User: The target is a bacterial polymerase nucleotidyl transferase domain-containing protein.

Target sequence: MRPSIPFEQRRDDIRVIARRFRVANPRVFGSVLHGEDTDGSDLDLLVDPLPGTTLFDLGGLQGELEELLGVPVDVRTPGGLPPKFRAAVLAEAKPV

Starting minibinder: MSPEEVLERVREKLEANKRHLKELEELGERGKQEIIDLIEDGKYKEAEEKAEDLKDKVRNFLRKFSKLQDDIIDTLIDLAKELQ

Folding the sequences together gives this model.
Amino acid sequence: MRPSIPFEQRRDDIRVIARRFRVANPRVFGSVLHGEDTDGSDLDLLVDPLPGTTLFDLGGLQGELEELLGVPVDVRTPGGLPPKFRAAVLAEAKPV
Amino acid sequence: MSPEEVLERVREKLEANKRHLKELEELGERGKQEIIDLIEDGKYKEAEEKAEDLKDKVRNFLRKFSKLQDDIIDTLIDLAKELQ
């Protein structure tokens, strides 16, 4: 299943779930944003960490969204992005 | 970004790895102790649920941690190629 399908159907649910984790400003980037996603593509999400955010928070959010959407999800923070992609991702990402 | 800036970001991520691993160790010890306490209190269904929760948390942590290590290594590979 292309990730863009459940993403568009469940935008509100993604926002609700994200609020239960120590993150803010969920945004989409990558292939789903550009309409280039295929079967097996990840849903790429960018979030701002809040004080005290750990990899348990990011991994937990990712796991819950994968259960909700039935597709692979990759939850990233600006500081967790590879340096060469960071500026482009920050510039292109759009709110969920 | 200059090679020096890339290396400084990598060093920061390597230092952050120490904190990530300490957080995993602390959660593991606390989680195991909570499960032991539930078993000793005879709360076996609650212990089972707690153990499954701990297992999921550890799996989720390890997936994110592994991705961060891959990104660090790939960053260094790319830098080495650019400097050749």
């Amino acid at each position: 299943m292309r990730p863009s399908i459940p993403f568009e159907q469940r935008r509100d649910d993604i926002r609700v779930i994200a609020r239960r984790f120590r993150v803010a400003n969920p945004r989409v980037f990558g292939s789903v944003l550009h309409g280039e996603d295929t079967d097996g593509s990840d849903l790429d999400l960018l979030v701002d960490p809040l004080p005290g955010t750990t990899l348990f928070d990011l991994g937990g959010l990712q796991g819950e969204l994968e259960e909700l959407l039935g597709v692979p999800v990759d939850v990233r923070t600006p500081g967790g992005l590879p340096p060469k992609f960071r500026a482009a991702v920050l510039a292109e990402a759009k709110p969920v | 970004m200059s090679p020096e800036e890339v290396l400084e970001r990598v060093r920061e991520k390597l230092e952050a790895n120490k904190r990530h691993l300490k957080e995993l160790e602390e959660l593991g010890e606390r989680g195991k102790q909570e499960i032991i306490d539930l078993i000793e209190d005879g709360k076996y269904k609650e212990a089972e649920e707690k153990a499954e929760d701990l297992k999921d948390k550890v799996r989720n942590f390890l997936r994110k941690f592994s991705k961060l290590q891959d990104d660090i290594i790939d960053t260094l590979i790319d830098l080495a190629k650019e400097l050749q």

Expert: Every structure and outcome here is a computed prediction, and none is measured.

User: If the D71Y variant were built, would it beat the starting design at binding the target?

Expert: Probably not; it is predicted to fall far short. D71, on the binder's second helix, forms a salt bridge with target R76 and touches target P82. Tyrosine is bulkier and uncharged, so losing the bridge may be the cause, but the variant has no reliable bound structure to inspect. The start remains the running best.

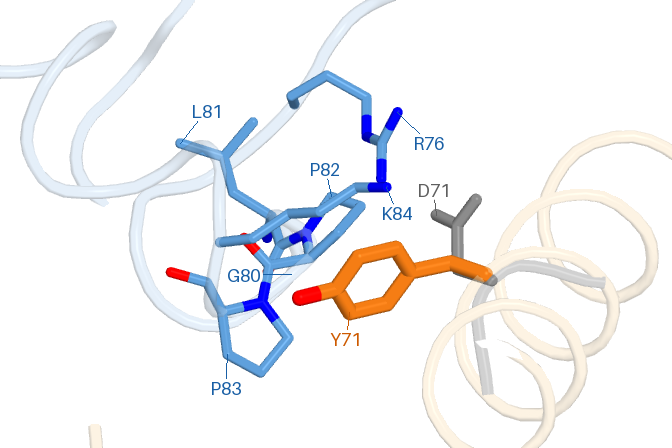
D71Y laid onto the earlier pose near target R76 and P82, with the old side chain gray, the new one orange and target residues blue. Here and below, any dashes link polar atoms that lie close in one sampled model; the text follows the consensus of the predictions, so the two can differ.

User: Is K64Y a gain, a loss or neutral for binding?

Expert: A large predicted gain. On helix 2, K64 touches target L55 and G59, hydrogen-bonds to Q62 and the V75 backbone, and pairs with D74, but sits near the like charge of R76. Tyrosine keeps the backbone bond and lies against target L55, L58, G59 and Q62. Binder K67 takes over the bonds to Q62 and D74, binder N60 reaches target G60, and binder D71 leaves target P82. The ring plausibly covers this surface better while removing a repulsion. K64Y is carried forward.

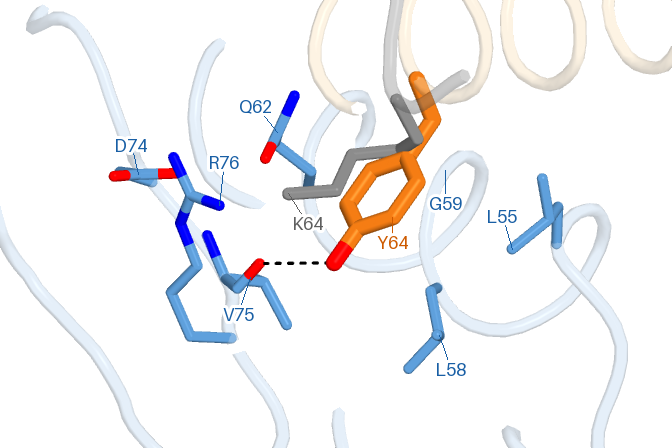
K64Y among target L55, L58, G59, Q62, D74, V75 and R76.

User: Would you expect E23N/L27V to loosen the binder's hold?

Expert: No, the modelled hold tightens. Both positions are on helix 1. N23 keeps the glutamate's contact with target T54 and adds target F56, while V27 touches F56 as leucine does. Shorter side chains may fit more comfortably around that ring, though neither substitution can be credited alone. Both join K64Y in the running best.

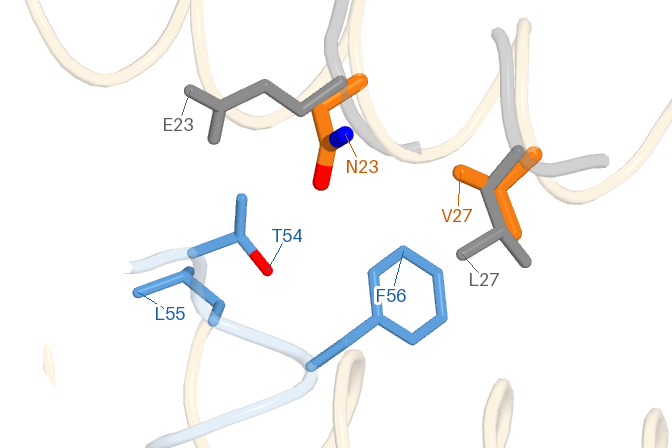
E23N/L27V beside target T54, L55 and F56.

User: Can F61D/F65V be regarded as beneficial for engaging the target?

Expert: No, it is predicted to be highly detrimental. On helix 2, F61 rests against target L55 and F56, and binder F65 also meets L55. The variant cannot be placed with confidence. Putting a charge against this greasy patch while shrinking its neighbour probably undermines the packing, so both phenylalanines stay.

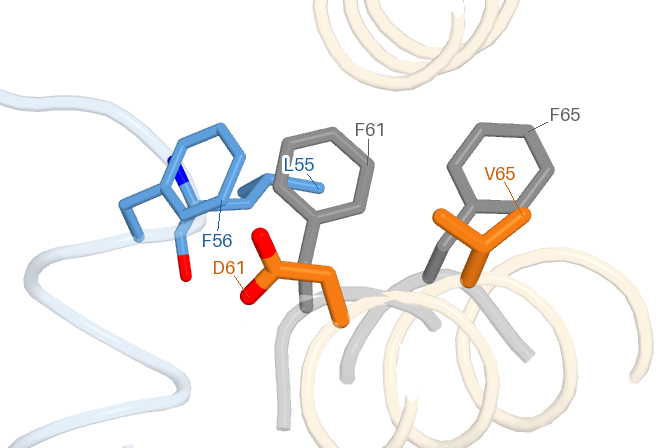
F61D/F65V laid onto the earlier pose, facing target L55 and F56.

User: Tell me whether K57A/K67G improves affinity.

Expert: No, predicted affinity drops, and the pair is set aside. Both sites lie on helix 2. A57 still touches target F56, as the lysine does. G67, however, gives up the salt bridge to target D74, hydrogen bonds to Q62 and the V75 backbone, and packing against R76. That loss is a likely contributor, and glycine also tends to destabilize helices, but the two substitutions are not separated.

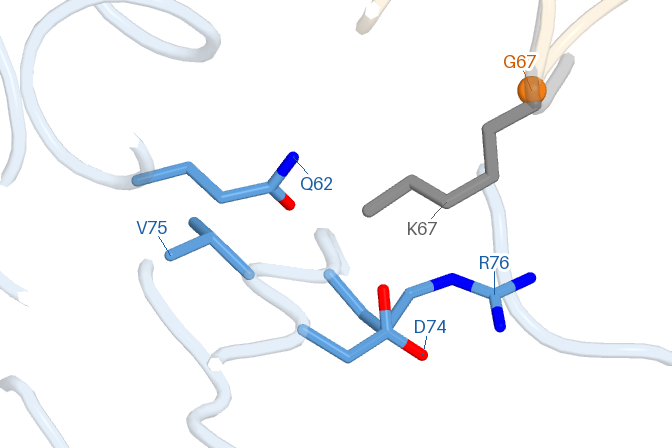
K67G near target Q62, D74, V75 and R76.

User: Would an F61Y/D78K variant outdo the running best?

Expert: Probably not; it is expected to bind far less well, and is not kept. F61Y adds a hydroxyl to the ring facing target L55 and F56. D78K reverses a charge farther along helix 2, where the running best has no persistent target contact. Burying the hydroxyl could be costly, but the bound arrangement is too uncertain to assign blame.

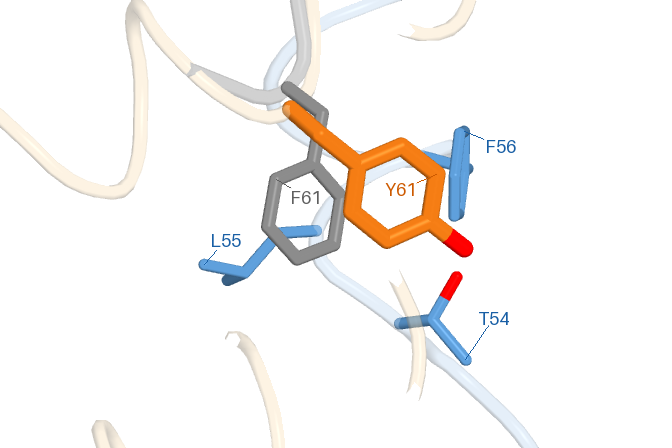
F61Y overlaid on the earlier pose beside target T54, L55 and F56.

User: How would you label F65I/L68K: gain, loss or neutral?

Expert: A large computed loss, leaving the running best unchanged. Both helix 2 positions still touch target L55, but binder K13 loses its hydrogen bond to the target G79 backbone, binder N23 leaves target T54, and binder K67 stops packing against target R76. A branched side chain and a charged one may sit differently on L55, disturbing the wider interface.

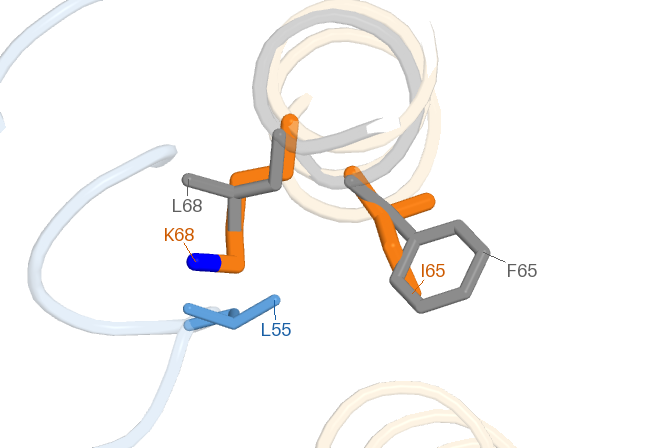
F65I/L68K next to target L55.

User: Should Y64E weaken the binder's grip?

Expert: Yes, the predicted grip weakens greatly, so Y64 stays. The tyrosine spans target L55, L58, G59 and Q62 and bonds to the V75 backbone, whereas glutamate yields no dependable complex. It probably cannot replace the ring's broad surface, and its charge may be unwelcome near target D74.

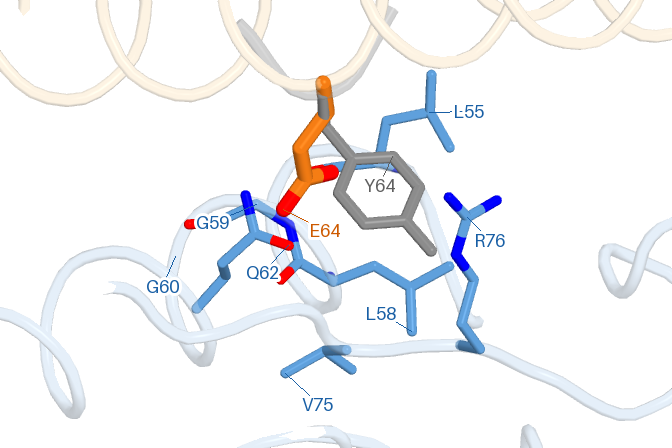
Y64E laid onto the earlier pose among target L55, L58, G59, Q62 and V75.

User: Is F61I beneficial for engaging the target?

Expert: No, it is strongly detrimental in the prediction and is dropped. Isoleucine still touches target L55 and F56, and the only contact lost is between binder N23 and target F56. The contacts hardly explain so large an effect. This single substitution suggests that position 61 needs the size or flat shape of phenylalanine as well as its hydrophobicity.

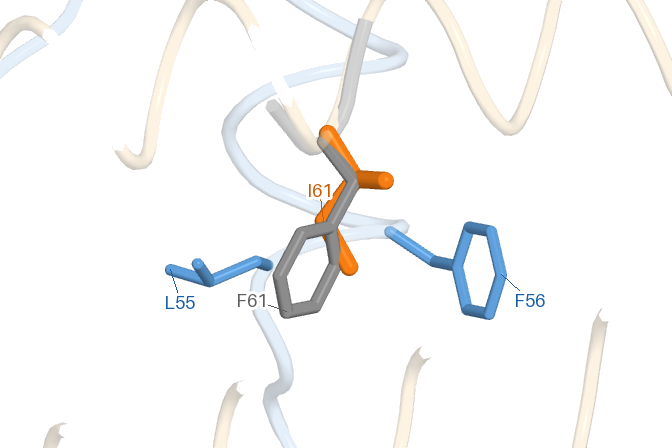
F61I against target L55 and F56.

User: Does Y64H/F65W raise affinity?

Expert: No, computed affinity falls sharply, and neither substitution is retained. It is unclear how this variant would sit on the target. Histidine may be too short to reach the target V75 backbone as tyrosine does, and tryptophan may crowd target L55 where phenylalanine fits. Either or both could be responsible.

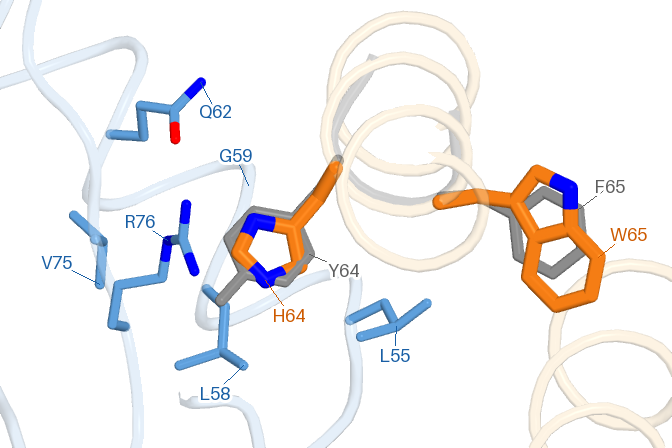
Y64H/F65W with target L55, L58, G59, Q62, V75 and R76.

User: Assuming N23W were built, would it bind better than the running best?

Expert: Probably not; it is predicted to fall short. On helix 1, N23 touches both target T54 and F56, while tryptophan keeps only T54. The larger side chain apparently cannot settle against both, so extra bulk brings no extra coverage. N23 stays.

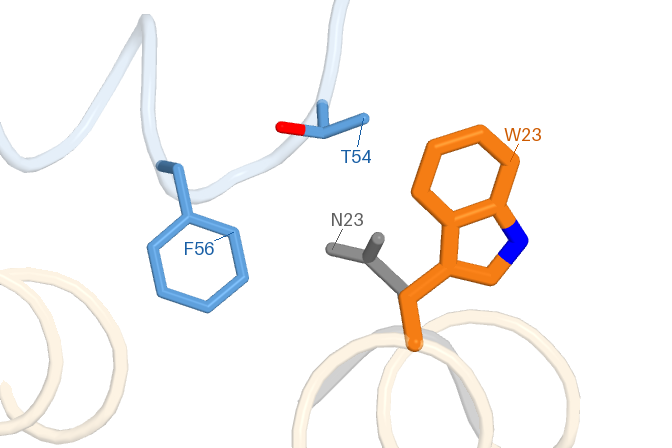
N23W beside target T54 and F56.

User: Does F61M/K67Q count as a gain, a loss or neutral?

Expert: A large predicted loss, so the running best stands. Methionine replaces the rigid ring on target L55 and F56 with a flexible chain. Glutamine can hydrogen-bond but lacks the charge that pairs binder K67 with target D74. Both could hurt, though no trustworthy structure emerges to show which contacts survive.

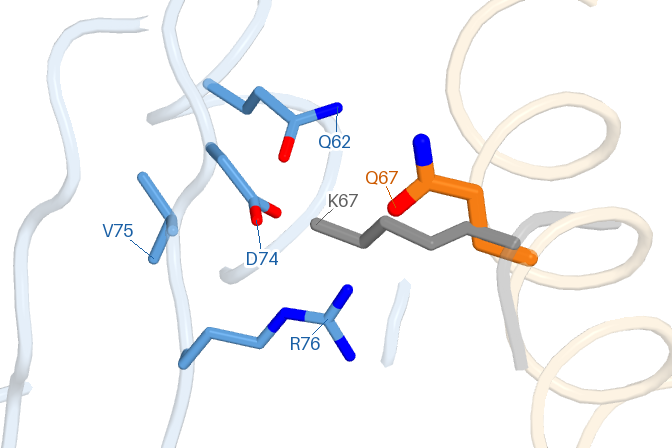
K67Q overlaid on the earlier pose near target Q62, D74, V75 and R76.

User: Would you expect K57F/K67Y to loosen the hold?

Expert: Yes, the modelled hold loosens greatly, and both lysines stay. A ring at binder position 57 might seem suited to its neighbour, target F56, but tyrosine at binder position 67 cannot keep the salt bridge to target D74. The variant's placement is unresolved, and this step cannot reveal what K57F would do alone.

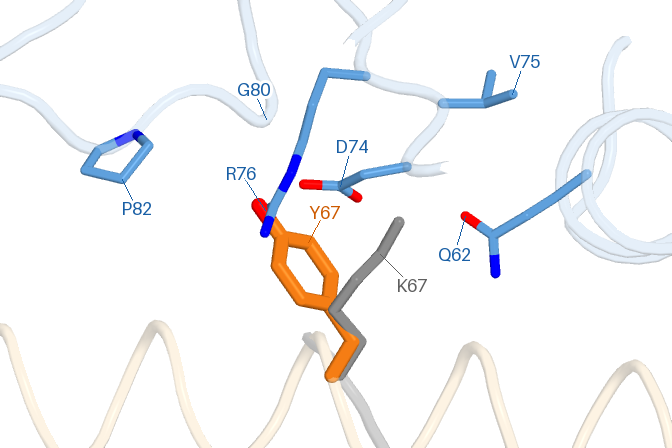
K67Y laid onto the earlier pose near target Q62, D74, R76 and P82.

User: Can H20Y/R63H be considered helpful for binding?

Expert: No, it is expected to be very harmful and is not adopted. H20 on helix 1 touches target L55, and R63 on helix 2 forms a salt bridge with target E66. Tyrosine may crowd the first site, while a shorter, mostly neutral histidine is unlikely to sustain the bridge. Without a convincing bound structure, both explanations are tentative.

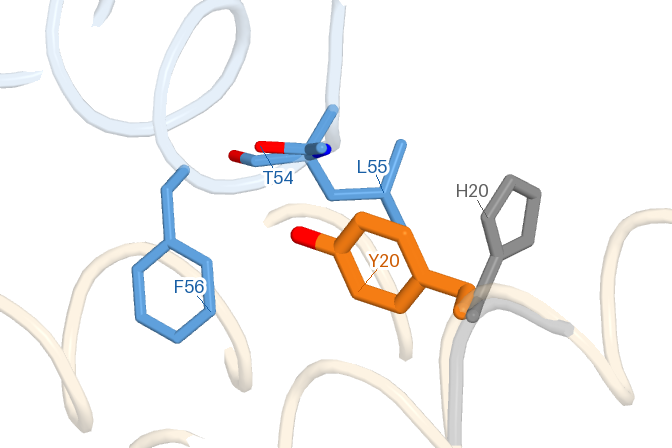
H20Y superimposed on the earlier pose beside target T54, L55 and F56.

User: Tell me whether affinity improves with Y64N.

Expert: No, predicted affinity drops steeply, and the binder finds no well-defined position. Asparagine is probably too small to cover target L55, L58, G59 and Q62 while reaching the V75 backbone. As it is neutral, the result suggests that avoiding charge at binder position 64 is not enough. The tyrosine is retained.

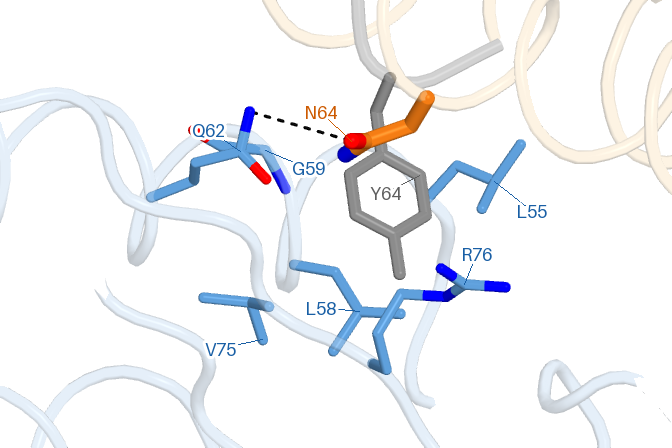
Y64N among target L55, L58, G59, Q62 and V75.

User: Would R63W beat the running best at binding the target?

Expert: Probably not; it trails far behind in the prediction, so R63 stays. The salt bridge to target E66 disappears, and tryptophan finds no lasting contact in exchange. Binder K13 also loses its bond to target G79, and binder Y64 and K67 stop packing against target Q62 and R76, respectively. The charge pair may help hold the binder in register.

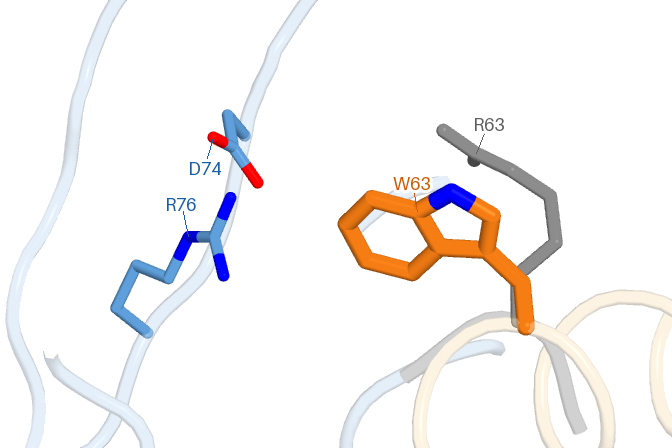
R63W with the old binder laid onto the new pose, showing target D74 and R76.

User: Gain, loss or neutral for L68F?

Expert: A predicted loss. L68 on helix 2 rests against target L55, but phenylalanine makes no consistent target contact. Binder T75 replaces binder M1 against target P83, and binder K67 no longer packs against target R76. The ring may not fit the space that leucine occupies, and L68 is kept.

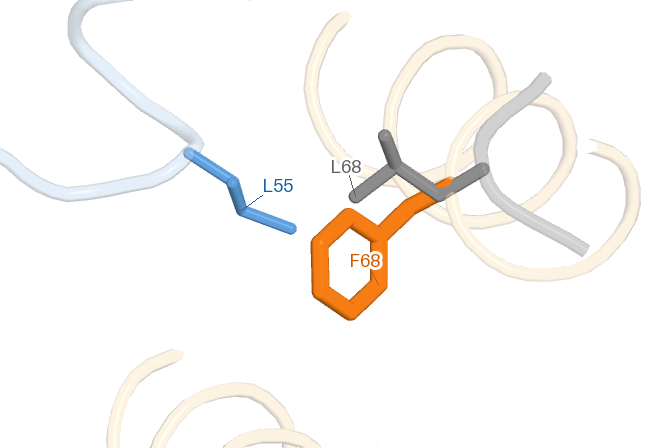
L68F near target L55.

User: Is F61Q/F65A likely to slacken the binder's hold?

Expert: Yes, the computed hold is far weaker, and neither substitution is kept. Q61 touches target F56 and G59 and hydrogen-bonds to the F56 backbone, but neither it nor binder A65 retains the packing on target L55. Binder H20 gains target F56, while binder N23, K57 and N60 lose target T54, F56 and G59, respectively. The new contacts seem a poor trade for the two rings.

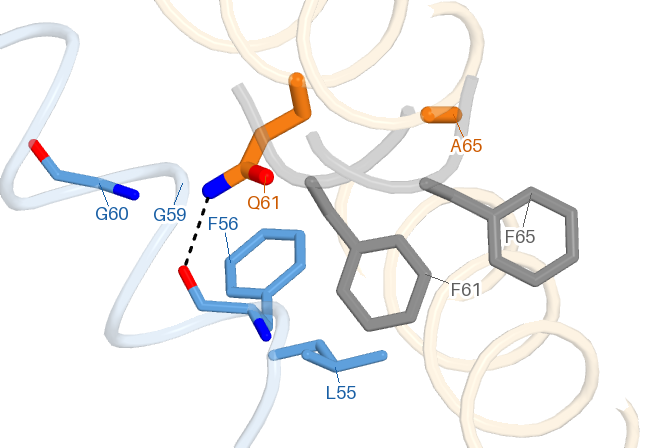
F61Q/F65A with target L55, F56, G59 and G60.

User: Which design is best overall, and what does this target want from a binder?

Expert: The best is E23N/L27V/K64Y, which has a confidently modelled interface and is predicted to bind far better than the start.

Final sequence: MSPEEVLERVREKLEANKRHLKNLEEVGERGKQEIIDLIEDGKYKEAEEKAEDLKDKVRNFLRYFSKLQDDIIDTLIDLAKELQ

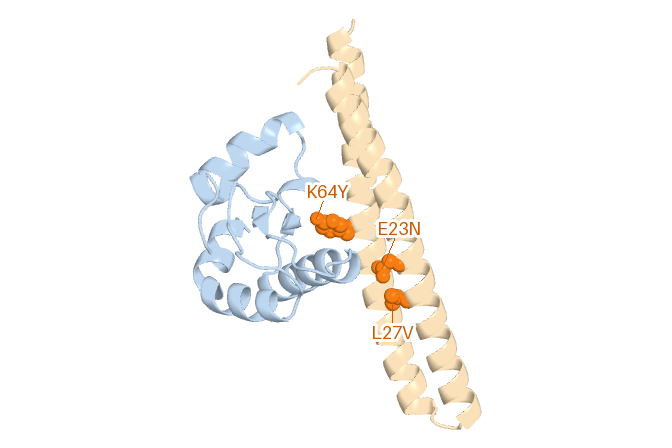
The whole final complex, with the target pale blue, the binder pale orange and the side chains of E23N/L27V/K64Y as orange spheres.

The predictions favor closely fitted hydrophobic packing around target L55 and F56, supplied by binder F61, F65 and L68. Shape appears to matter, since isoleucine at 61 and phenylalanine at 68 each do worse. At binder position 64, they favor tyrosine, whose ring covers the target helix around G59 while its hydroxyl can reach the V75 backbone.

Around that core, they favor complementary charges: binder R63 with target E66, binder K67 with target D74, and binder D71 with target R76. On helix 1, the compact pair N23 and V27 suits target T54 and F56. The evidence for binder positions 27, 65 and 67 is less direct, because they change only alongside others.

The predictions argue against polar or smaller replacements for the central aromatic residues, against giving up the surrounding salt bridges, and against bulky rings at binder positions 23, 63, 68 and 71.